# Design review: a nanobody against bacterial acyl carrier protein

The starting design was a nanobody (VHH) modelled against a largely helical face of bacterial acyl carrier protein.

Target sequence: MAVFEDVRDVVVEQLSVDADAVKLDSKIVEDLGADSLDVVELIMALEDKFDVEIPDSDAEKLLTIKDVVDYIEKL

Starting nanobody: EVQLLESGGGLVQPGGSLRLSCAASGRTFHIVIMAWFRQAPGKERELVSEILFETGIKYADSVKGRFTISRDNSKNTLYLQMNSLKPEDTAVYYCNAILRRRGSIASYWGQGTLVTVSS

Here is the predicted structure of the unmutated complex.
């Protein structure tokens, strides 16, 4: 719950989408309209928010909001 | 402090093929996007193809099925195989690399390589 809400806040700011559009099954590129640069900037914002480093090999697997939440929760 | 050097451009007849290369040198750690752009005379620069990380490949609709982008990380080199070339593909082709830096993103461009498709 708290991780999802924190992720949603970052996504809303970075992608300029409505909070209501951000759901666990939302695909960052296809549903939320992120281009490749948006994806990179979102990853960096998530690193900042959660004070973590996300290697490129992990970052490329984060395709949905659920993928992000699950990744953060495993840390 | 990343330098990008494109090569492989030239004059080719319609239906022909070219292979473009872009060699990256310098501080190439954390290159997260590599891309090819092109600019025809009097037109805006447009994305042709890109690789996000290792596997997120995209193509402009106008080149799908004809162009193939690839990256050799051991050589820090980006390639564009261009098949079935058309006069509309005539442009200067630019390599672009985007790197993650601490707290920011840095974008670097090559000087371009000219591709001319003409009888």
């Amino acid at each position: 719950m708290a991780v999802f809400e924190d992720v949603r806040d970052v996504v809303v700011e970075q992608l300029s989408v409505d909070a209501d559009a951000v759901k666990l099954d939302s695909k960052i590129v296809e549903d939320l309209g992120a281009d490749s640069l948006d994806v990179v900037e979102l990853i960096m914002a998530l690193e900042d928010k959660f004070d973590v480093e996300i290697p490129d090999s992990d970052a490329e697997k984060l395709l949905t909001i659920k993928d992000v939440v699950d990744y953060i929760e495993k840390l | 402090e990343v330098q990008l050097l494109e090569s492989g451009g030239g004059l080719v007849q319609p239906g022909g093929s070219l292979r473009l290369s872009c060699a990256a040198s310098g501080r190439t750690f954390h290159i997260v996007i590599m891309a090819w752009f092109r600019q025809a005379p009097g037109k805006e620069r447009e994305l042709v193809s890109e690789i996000l990380f290792e596997t997120g490949i995209k193509y402009a609709d106008s080149v799908k099925g004809r162009f193939t982008i690839s990256r050799d990380n051991s050589k820090n080199t980006l390639y564009l195989q261009m098949n079935s070339l058309k006069p509309e593909d005539t442009a200067v082709y630019y390599c672009n690399a985007i790197l993650r830096r601490r707290g920011s993103i840095a974008s670097y461009w090559g000087q371009g390589t000219l591709v001319t498709v003409s009888s």

Numbering is sequential along each chain, not by an antibody scheme. All structures were computed, and every verdict on binding is a prediction from a modelled interface, not a measurement.

The target offered a hydrophobic patch around Val39, Val40 and Met44, bordered by acidic residues. In CDR1, the nanobody's Val32 and Ile33 rested on target Val40, with Ile33 also reaching Ser36. In CDR2, Glu50 hydrogen-bonded to target Ser36, Leu52 lay against Ser36 and Val39, Phe53 covered Asp56, Ala59 and Glu60, and Glu54 made a backbone hydrogen bond with Glu60.

In CDR3, Ile105 sat against target Val40, Glu41 and Met44. The nanobody's Arg100 lay along target Met44, formed salt bridges with Glu47 and Asp56, and hydrogen-bonded to the backbone of Ile54. This design was the first lead, and each step mutated the current lead.

## Step 1

Following Ile31Phe, Phe53Asp and Arg100Asp, the target was predicted to be bound far less well than by the current lead. No reliable pose emerged. Ile31 had made no lasting contact, but the other mutations placed carboxylates where Phe53 and Arg100 had met target Glu47, Asp56 and Glu60. Charge repulsion was a plausible cause.

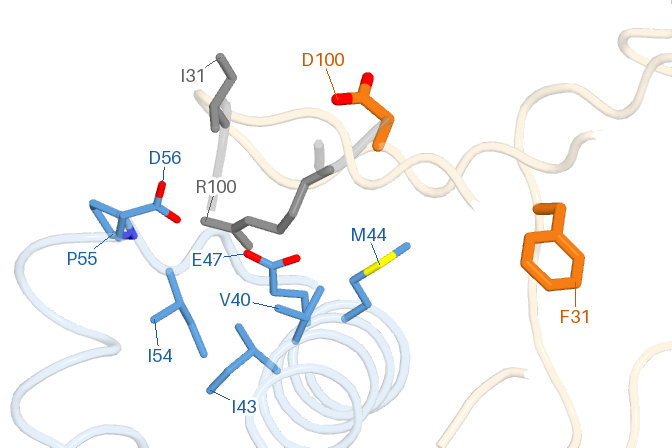
Arg100Asp and Ile31Phe with target Met44, Glu47 and Asp56; in close-ups, old side chains are gray, new ones orange and target residues blue. These views use one predicted model apiece and draw its polar contacts as dashes; some don't hold up in repeat predictions, and the text doesn't count them.

## Step 2

Owing to Leu52Phe, Glu54Phe and Gly103Ser, the modelled complex weakened. Phe52 kept leucine's contacts with target Ser36 and Val39, and Ser103, like glycine, only grazed Met44. Phe54 leaned on target Glu60 but lacked the earlier backbone hydrogen bond. The added aromatic bulk may have fitted too poorly to repay that loss.

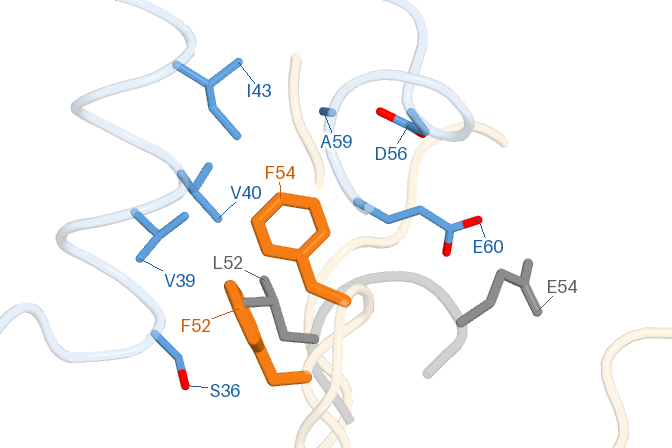
Leu52Phe and Glu54Phe with target Ser36, Val39 and Glu60.

## Step 3

Predicted binding after Val32Ile, Leu52Asp and Ile105Val was sharply reduced, and the variant could not be placed with confidence. Positions 32 and 105, both partners of target Val40, changed only modestly in size. Leu52Asp was the more drastic change, putting a charge where leucine had covered target Val39. Burying a carboxylate is costly, though that mutation was not tested alone.

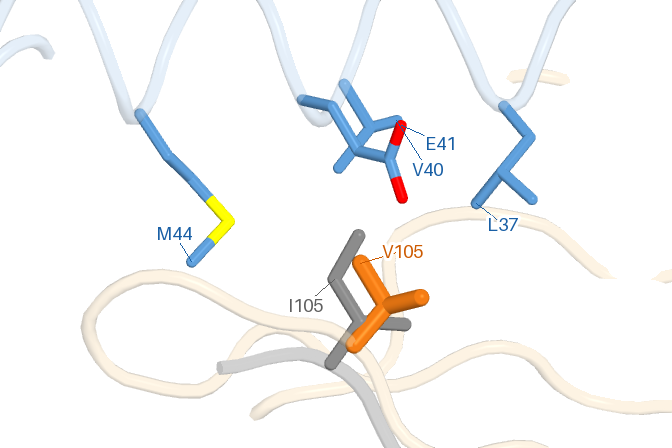
Ile105Val with target Val40, Glu41 and Met44, the variant overlaid on the earlier design's pose.

## Step 4

Leu52Gln, Arg101Ile and Ser104Gly together were likely to be highly detrimental to binding relative to the current lead. The model found no convincing pose. Arg101 and Ser104 had only brushed target Met44, so suspicion fell on the polar amide replacing leucine beside target Val39. Lost positive charge or a looser CDR3 could also have contributed.

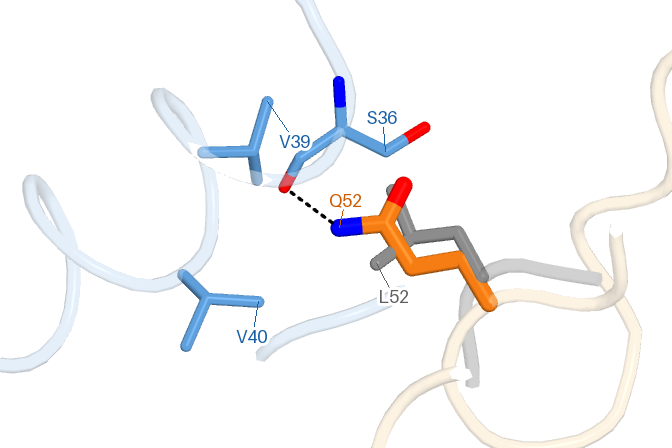
Leu52Gln with target Ser36, Val39 and Val40.

## Step 5

With Phe53Tyr, Lys58Asn and Ser104Leu in place, the binder was predicted to underperform the current lead. Tyr53 retained the packing on target Asp56, Ala59 and Glu60, and Leu104 stayed marginal at Met44. Asn58 lost lysine's light contact around target Asp35 and Ser36. Removing a positive charge near an acidic surface may have mattered, but the contacts gave no clear explanation.

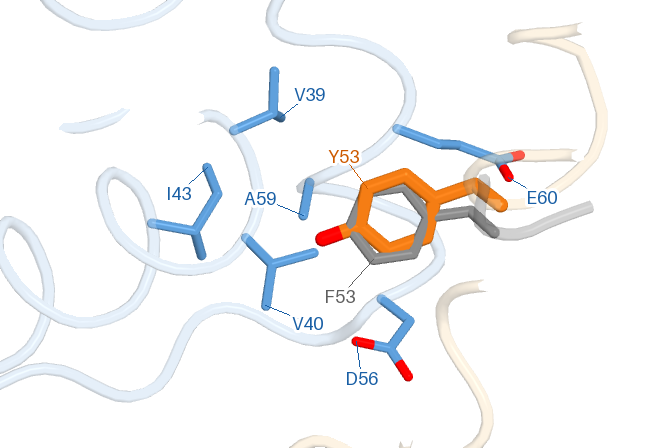
Phe53Tyr with target Asp56, Ala59 and Glu60.

## Step 6

Following Val32Lys, Glu50Ser and Arg100Tyr, the target was expected to be held less well than by the current lead. Lys32 stayed on target Val40 and gained a salt bridge to Asp56. However, the short Ser50 lost the hydrogen bond to target Ser36. Tyr100 kept only the Met44 packing, giving up arginine's links to target Glu47, Asp56 and Ile54. The losses apparently outweighed the new ion pair.

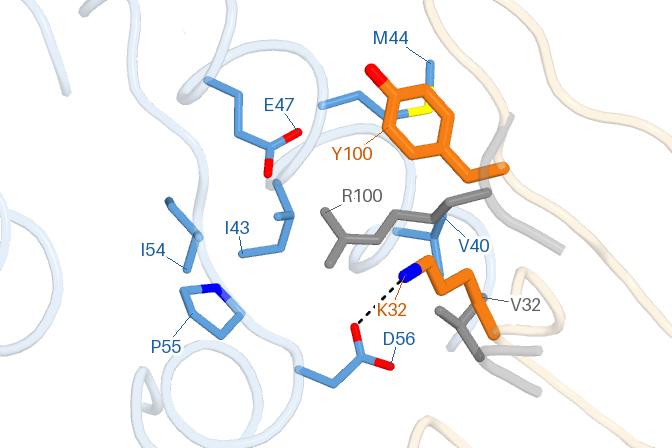
Arg100Tyr and Val32Lys with target Val40, Met44, Glu47 and Asp56.

## Step 7

Owing to Ile33Tyr, Glu50Gln and Ile105Phe, the complex was predicted to weaken greatly. No dependable binding mode remained. Both isoleucines had pressed on target Val40, and aromatic rings in their place may have crowded it. Glutamine could in principle still hydrogen-bond to target Ser36, making it the less obvious suspect.

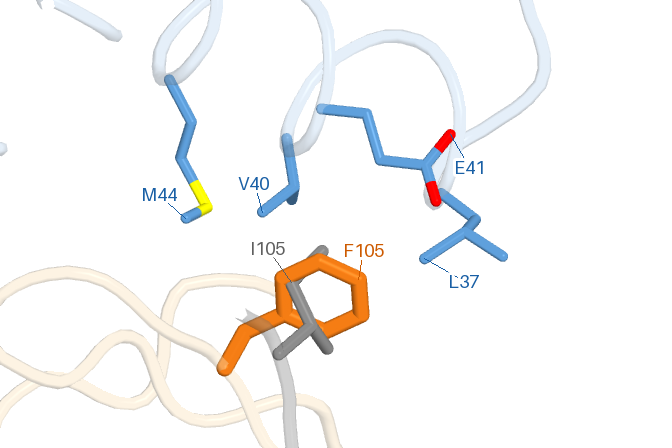
Ile105Phe with target Leu37, Val40, Glu41 and Met44.

## Step 8

Binding after Ile33Lys, Leu52Tyr and Phe53Tyr was, in the prediction, much reduced, and the pose was uncertain. Tyr53 had been compatible with a defined pose in step 5. That pointed tentatively to positions 33 and 52, where a charged chain and a bulky phenol replaced the aliphatic cover over target Ser36, Val39 and Val40.

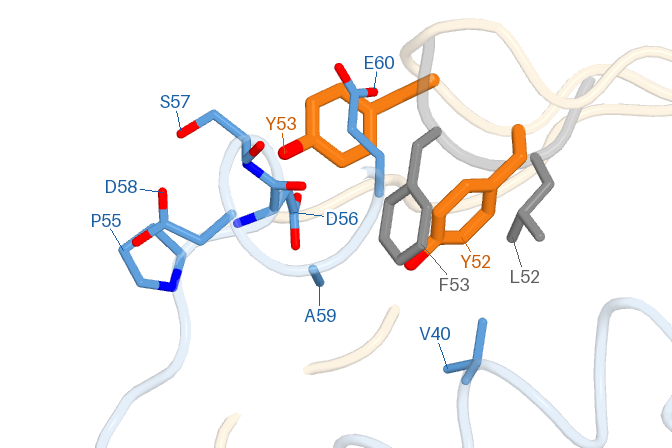
Phe53Tyr and Leu52Tyr with target Val40, Asp56 and Glu60, the variant overlaid on the earlier design's pose.

## Step 9

Leu52Val, Thr55Ser and Arg100Ile were jointly predicted to be very damaging relative to the current lead. The variant had no trustworthy placement. Thr55 had lacked a persistent contact, but valine shortened the side chain that reached target Val39. Isoleucine at position 100 could form neither arginine's salt bridges nor its side-chain hydrogen bond. Either loss could have undermined the interface.

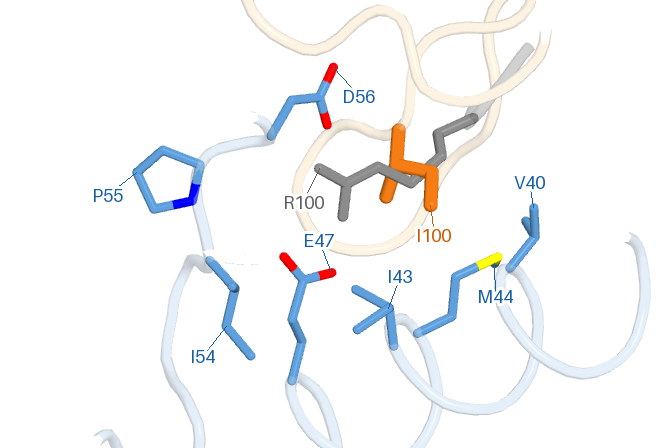
Arg100Ile with target Met44, Glu47, Ile54 and Asp56.

## Step 10

With Val32Phe, Ile33Leu and Leu52Val in place, the binder was predicted to fall far short of the current lead. It settled into no credible pose. All these residues remained hydrophobic, yet their size or branching changed over target Ser36, Val39 and Val40. This suggested that the patch needed a matching shape as well as nonpolar chemistry.

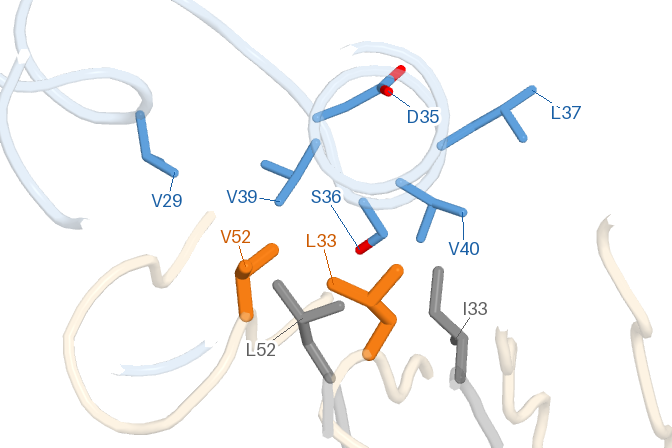
Ile33Leu and Leu52Val with target Ser36, Val39 and Val40.

## Step 11

Following Leu52Tyr, Phe53Leu and Arg101Leu, predicted binding was far poorer than for the current lead. Tyr52 left target Ser36 and lay against Val39, Val40 and Glu60. The smaller Leu53 kept target Asp56 and Glu60 but lost Ala59, while Leu101 gave up arginine's faint contact with Met44. The rearranged CDR2 packing probably fitted less well, and the lost positive charge may have added to the cost.

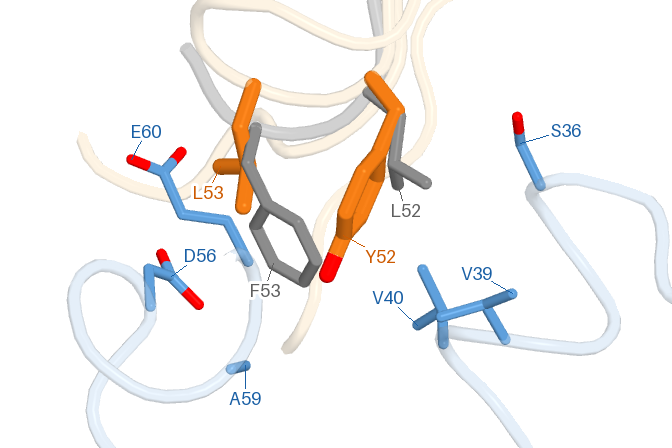
Leu52Tyr and Phe53Leu with target Ser36, Val39, Ala59 and Glu60.

## Step 12

With Glu54Asp, Arg101Gly and Gly103His, the modelled complex stayed about as strong as before. Asp54 lost the backbone hydrogen bond and brought its negative charge close to target Glu60. Gly101 remained peripheral at target Met44, while His103 lightly touched both Met44 and Asp48. These effects were either small or offsetting, and the current lead was retained.

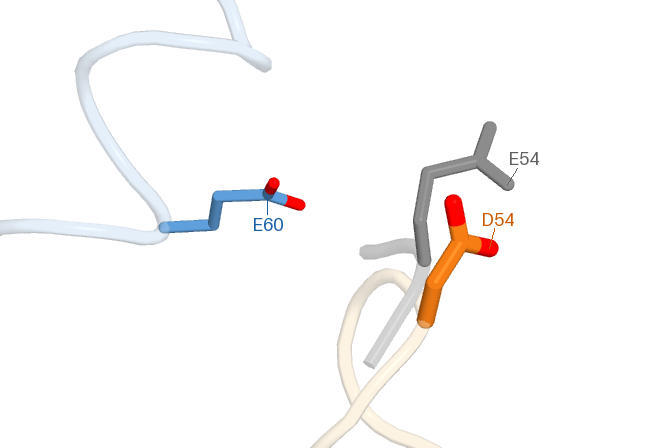
Glu54Asp with target Glu60.

## Step 13

Predicted binding after Phe53Ile, Thr55Asn and Lys58Arg was severely reduced, with no well-defined pose. Thr55 had made no regular contact, and arginine preserved the charge at peripheral position 58. The likeliest cause was therefore the loss of the flat ring spanning target Asp56, Ala59 and Glu60, which a branched isoleucine would struggle to replace.

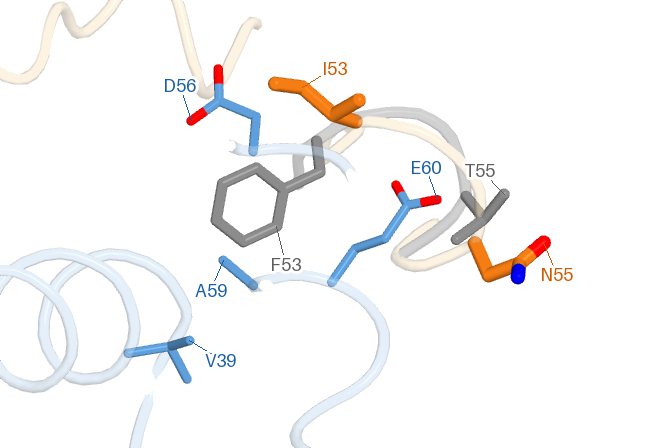
Phe53Ile and Thr55Asn with target Asp56, Ala59 and Glu60, the variant overlaid on the earlier design's pose.

## Step 14

Val32Thr, Glu50Gln and Ile98Leu were likely, as a set, to be detrimental to binding relative to the current lead. Thr32 stayed on target Val40 and added a hydrogen bond to Asp56, while Gln50 preserved the bond to Ser36. Leu98 packed against target Val40, whereas isoleucine had only skimmed Leu37. The nanobody's Arg100 also gained target Ile43. These apparent gains did not explain the decline.

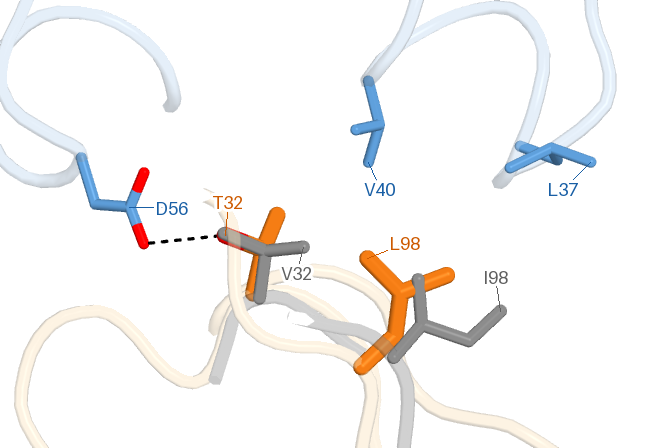
Val32Thr and Ile98Leu with target Leu37, Val40 and Asp56.

## Step 15

With Phe29Ser, Ile98Val and Gly103His in place, the binder was predicted to outperform the current lead, and all three mutations were carried forward. Neither residue at position 29 engaged the target steadily, and Val98 stayed at the fringe of target Leu37. His103 added a light touch on target Asp48, as it had in step 12 without a net gain. Such small contact changes left the improvement unexplained, although altered loop shape was a possibility.

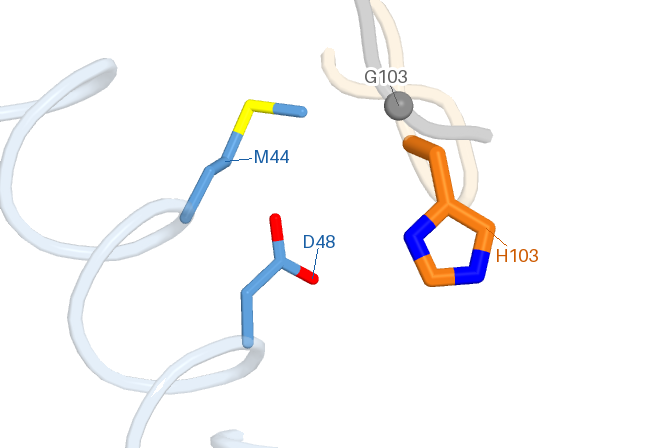
Gly103His with target Met44 and Asp48.

## Step 16

Following Glu54Val, Arg100Lys and Ile105Leu, the target was predicted to be bound better than by the current lead from step 15, and these mutations were also kept.

In that lead, the nanobody's Glu54 had scarcely reached target Glu60. Val54 packed on target Asp56 and Glu60 and restored the backbone hydrogen bond. Nearby, the nanobody's Thr55 gained a backbone hydrogen bond with Glu60, and Phe53 extended onto target Val39 and Val40.

Lys100 kept the target Met44 packing and Glu47 salt bridge, but lost arginine's contacts with Val40, Asp56 and Ile54. Leu105 held target Val40, Glu41 and Met44 while releasing Leu37. Removing an acid may have let CDR2 settle closer, although no single mutation could be credited.

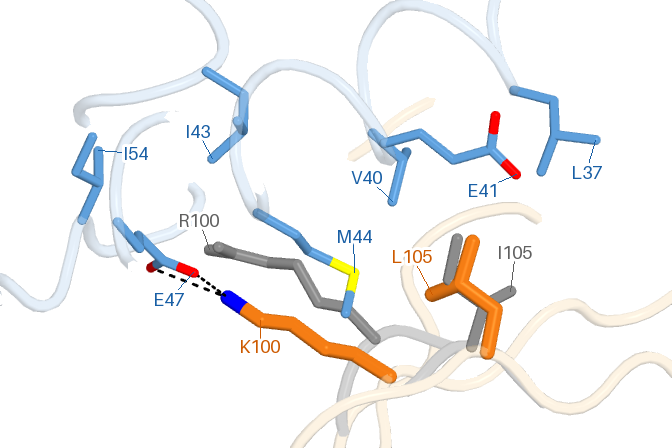
Arg100Lys and Ile105Leu with target Val40, Glu41, Met44 and Glu47.

## Final design

The best design came from step 16 and carried Phe29Ser, Glu54Val, Ile98Val, Arg100Lys, Gly103His and Ile105Leu. It was predicted to bind far better than the start, with a confidently modelled interface. That interface also included a hydrogen bond from the nanobody's His30 to target Asp56.

Final sequence: EVQLLESGGGLVQPGGSLRLSCAASGRTSHIVIMAWFRQAPGKERELVSEILFVTGIKYADSVKGRFTISRDNSKNTLYLQMNSLKPEDTAVYYCNAVLKRRHSLASYWGQGTLVTVSS

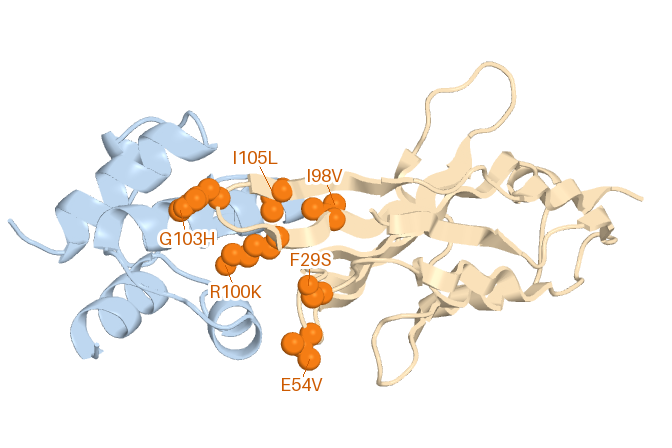
The final complex, with the target pale blue, the binder pale orange and side chains differing from the start as orange spheres.

## What this target wants from a binder

The predictions favored closely fitted aliphatic side chains over target Val39, Val40 and Met44: valine at binder position 32, isoleucine at 33, leucine at 52, and leucine or isoleucine at 105. Phenylalanine was preferred at 53, spanning the hydrophobic patch and target Ala59. Every variant altering position 33, 52 or 53 was predicted to bind worse, though mutations always came in groups.

Around the patch, the predictions favored lysine or arginine at binder position 100 to pair with target Glu47, and glutamate at 50 to hydrogen-bond with target Ser36. The best design also had a small, uncharged valine at 54, with positions 54 and 55 hydrogen-bonding to target Glu60.

The predictions argued against acids at binder positions 52, 53 and 100, against losing the positive charge at 100, and against aromatic rings at 32, 33, 52 and 105. Extra contacts did not reliably improve predicted binding, so preserving the fit over the hydrophobic patch appeared to come first.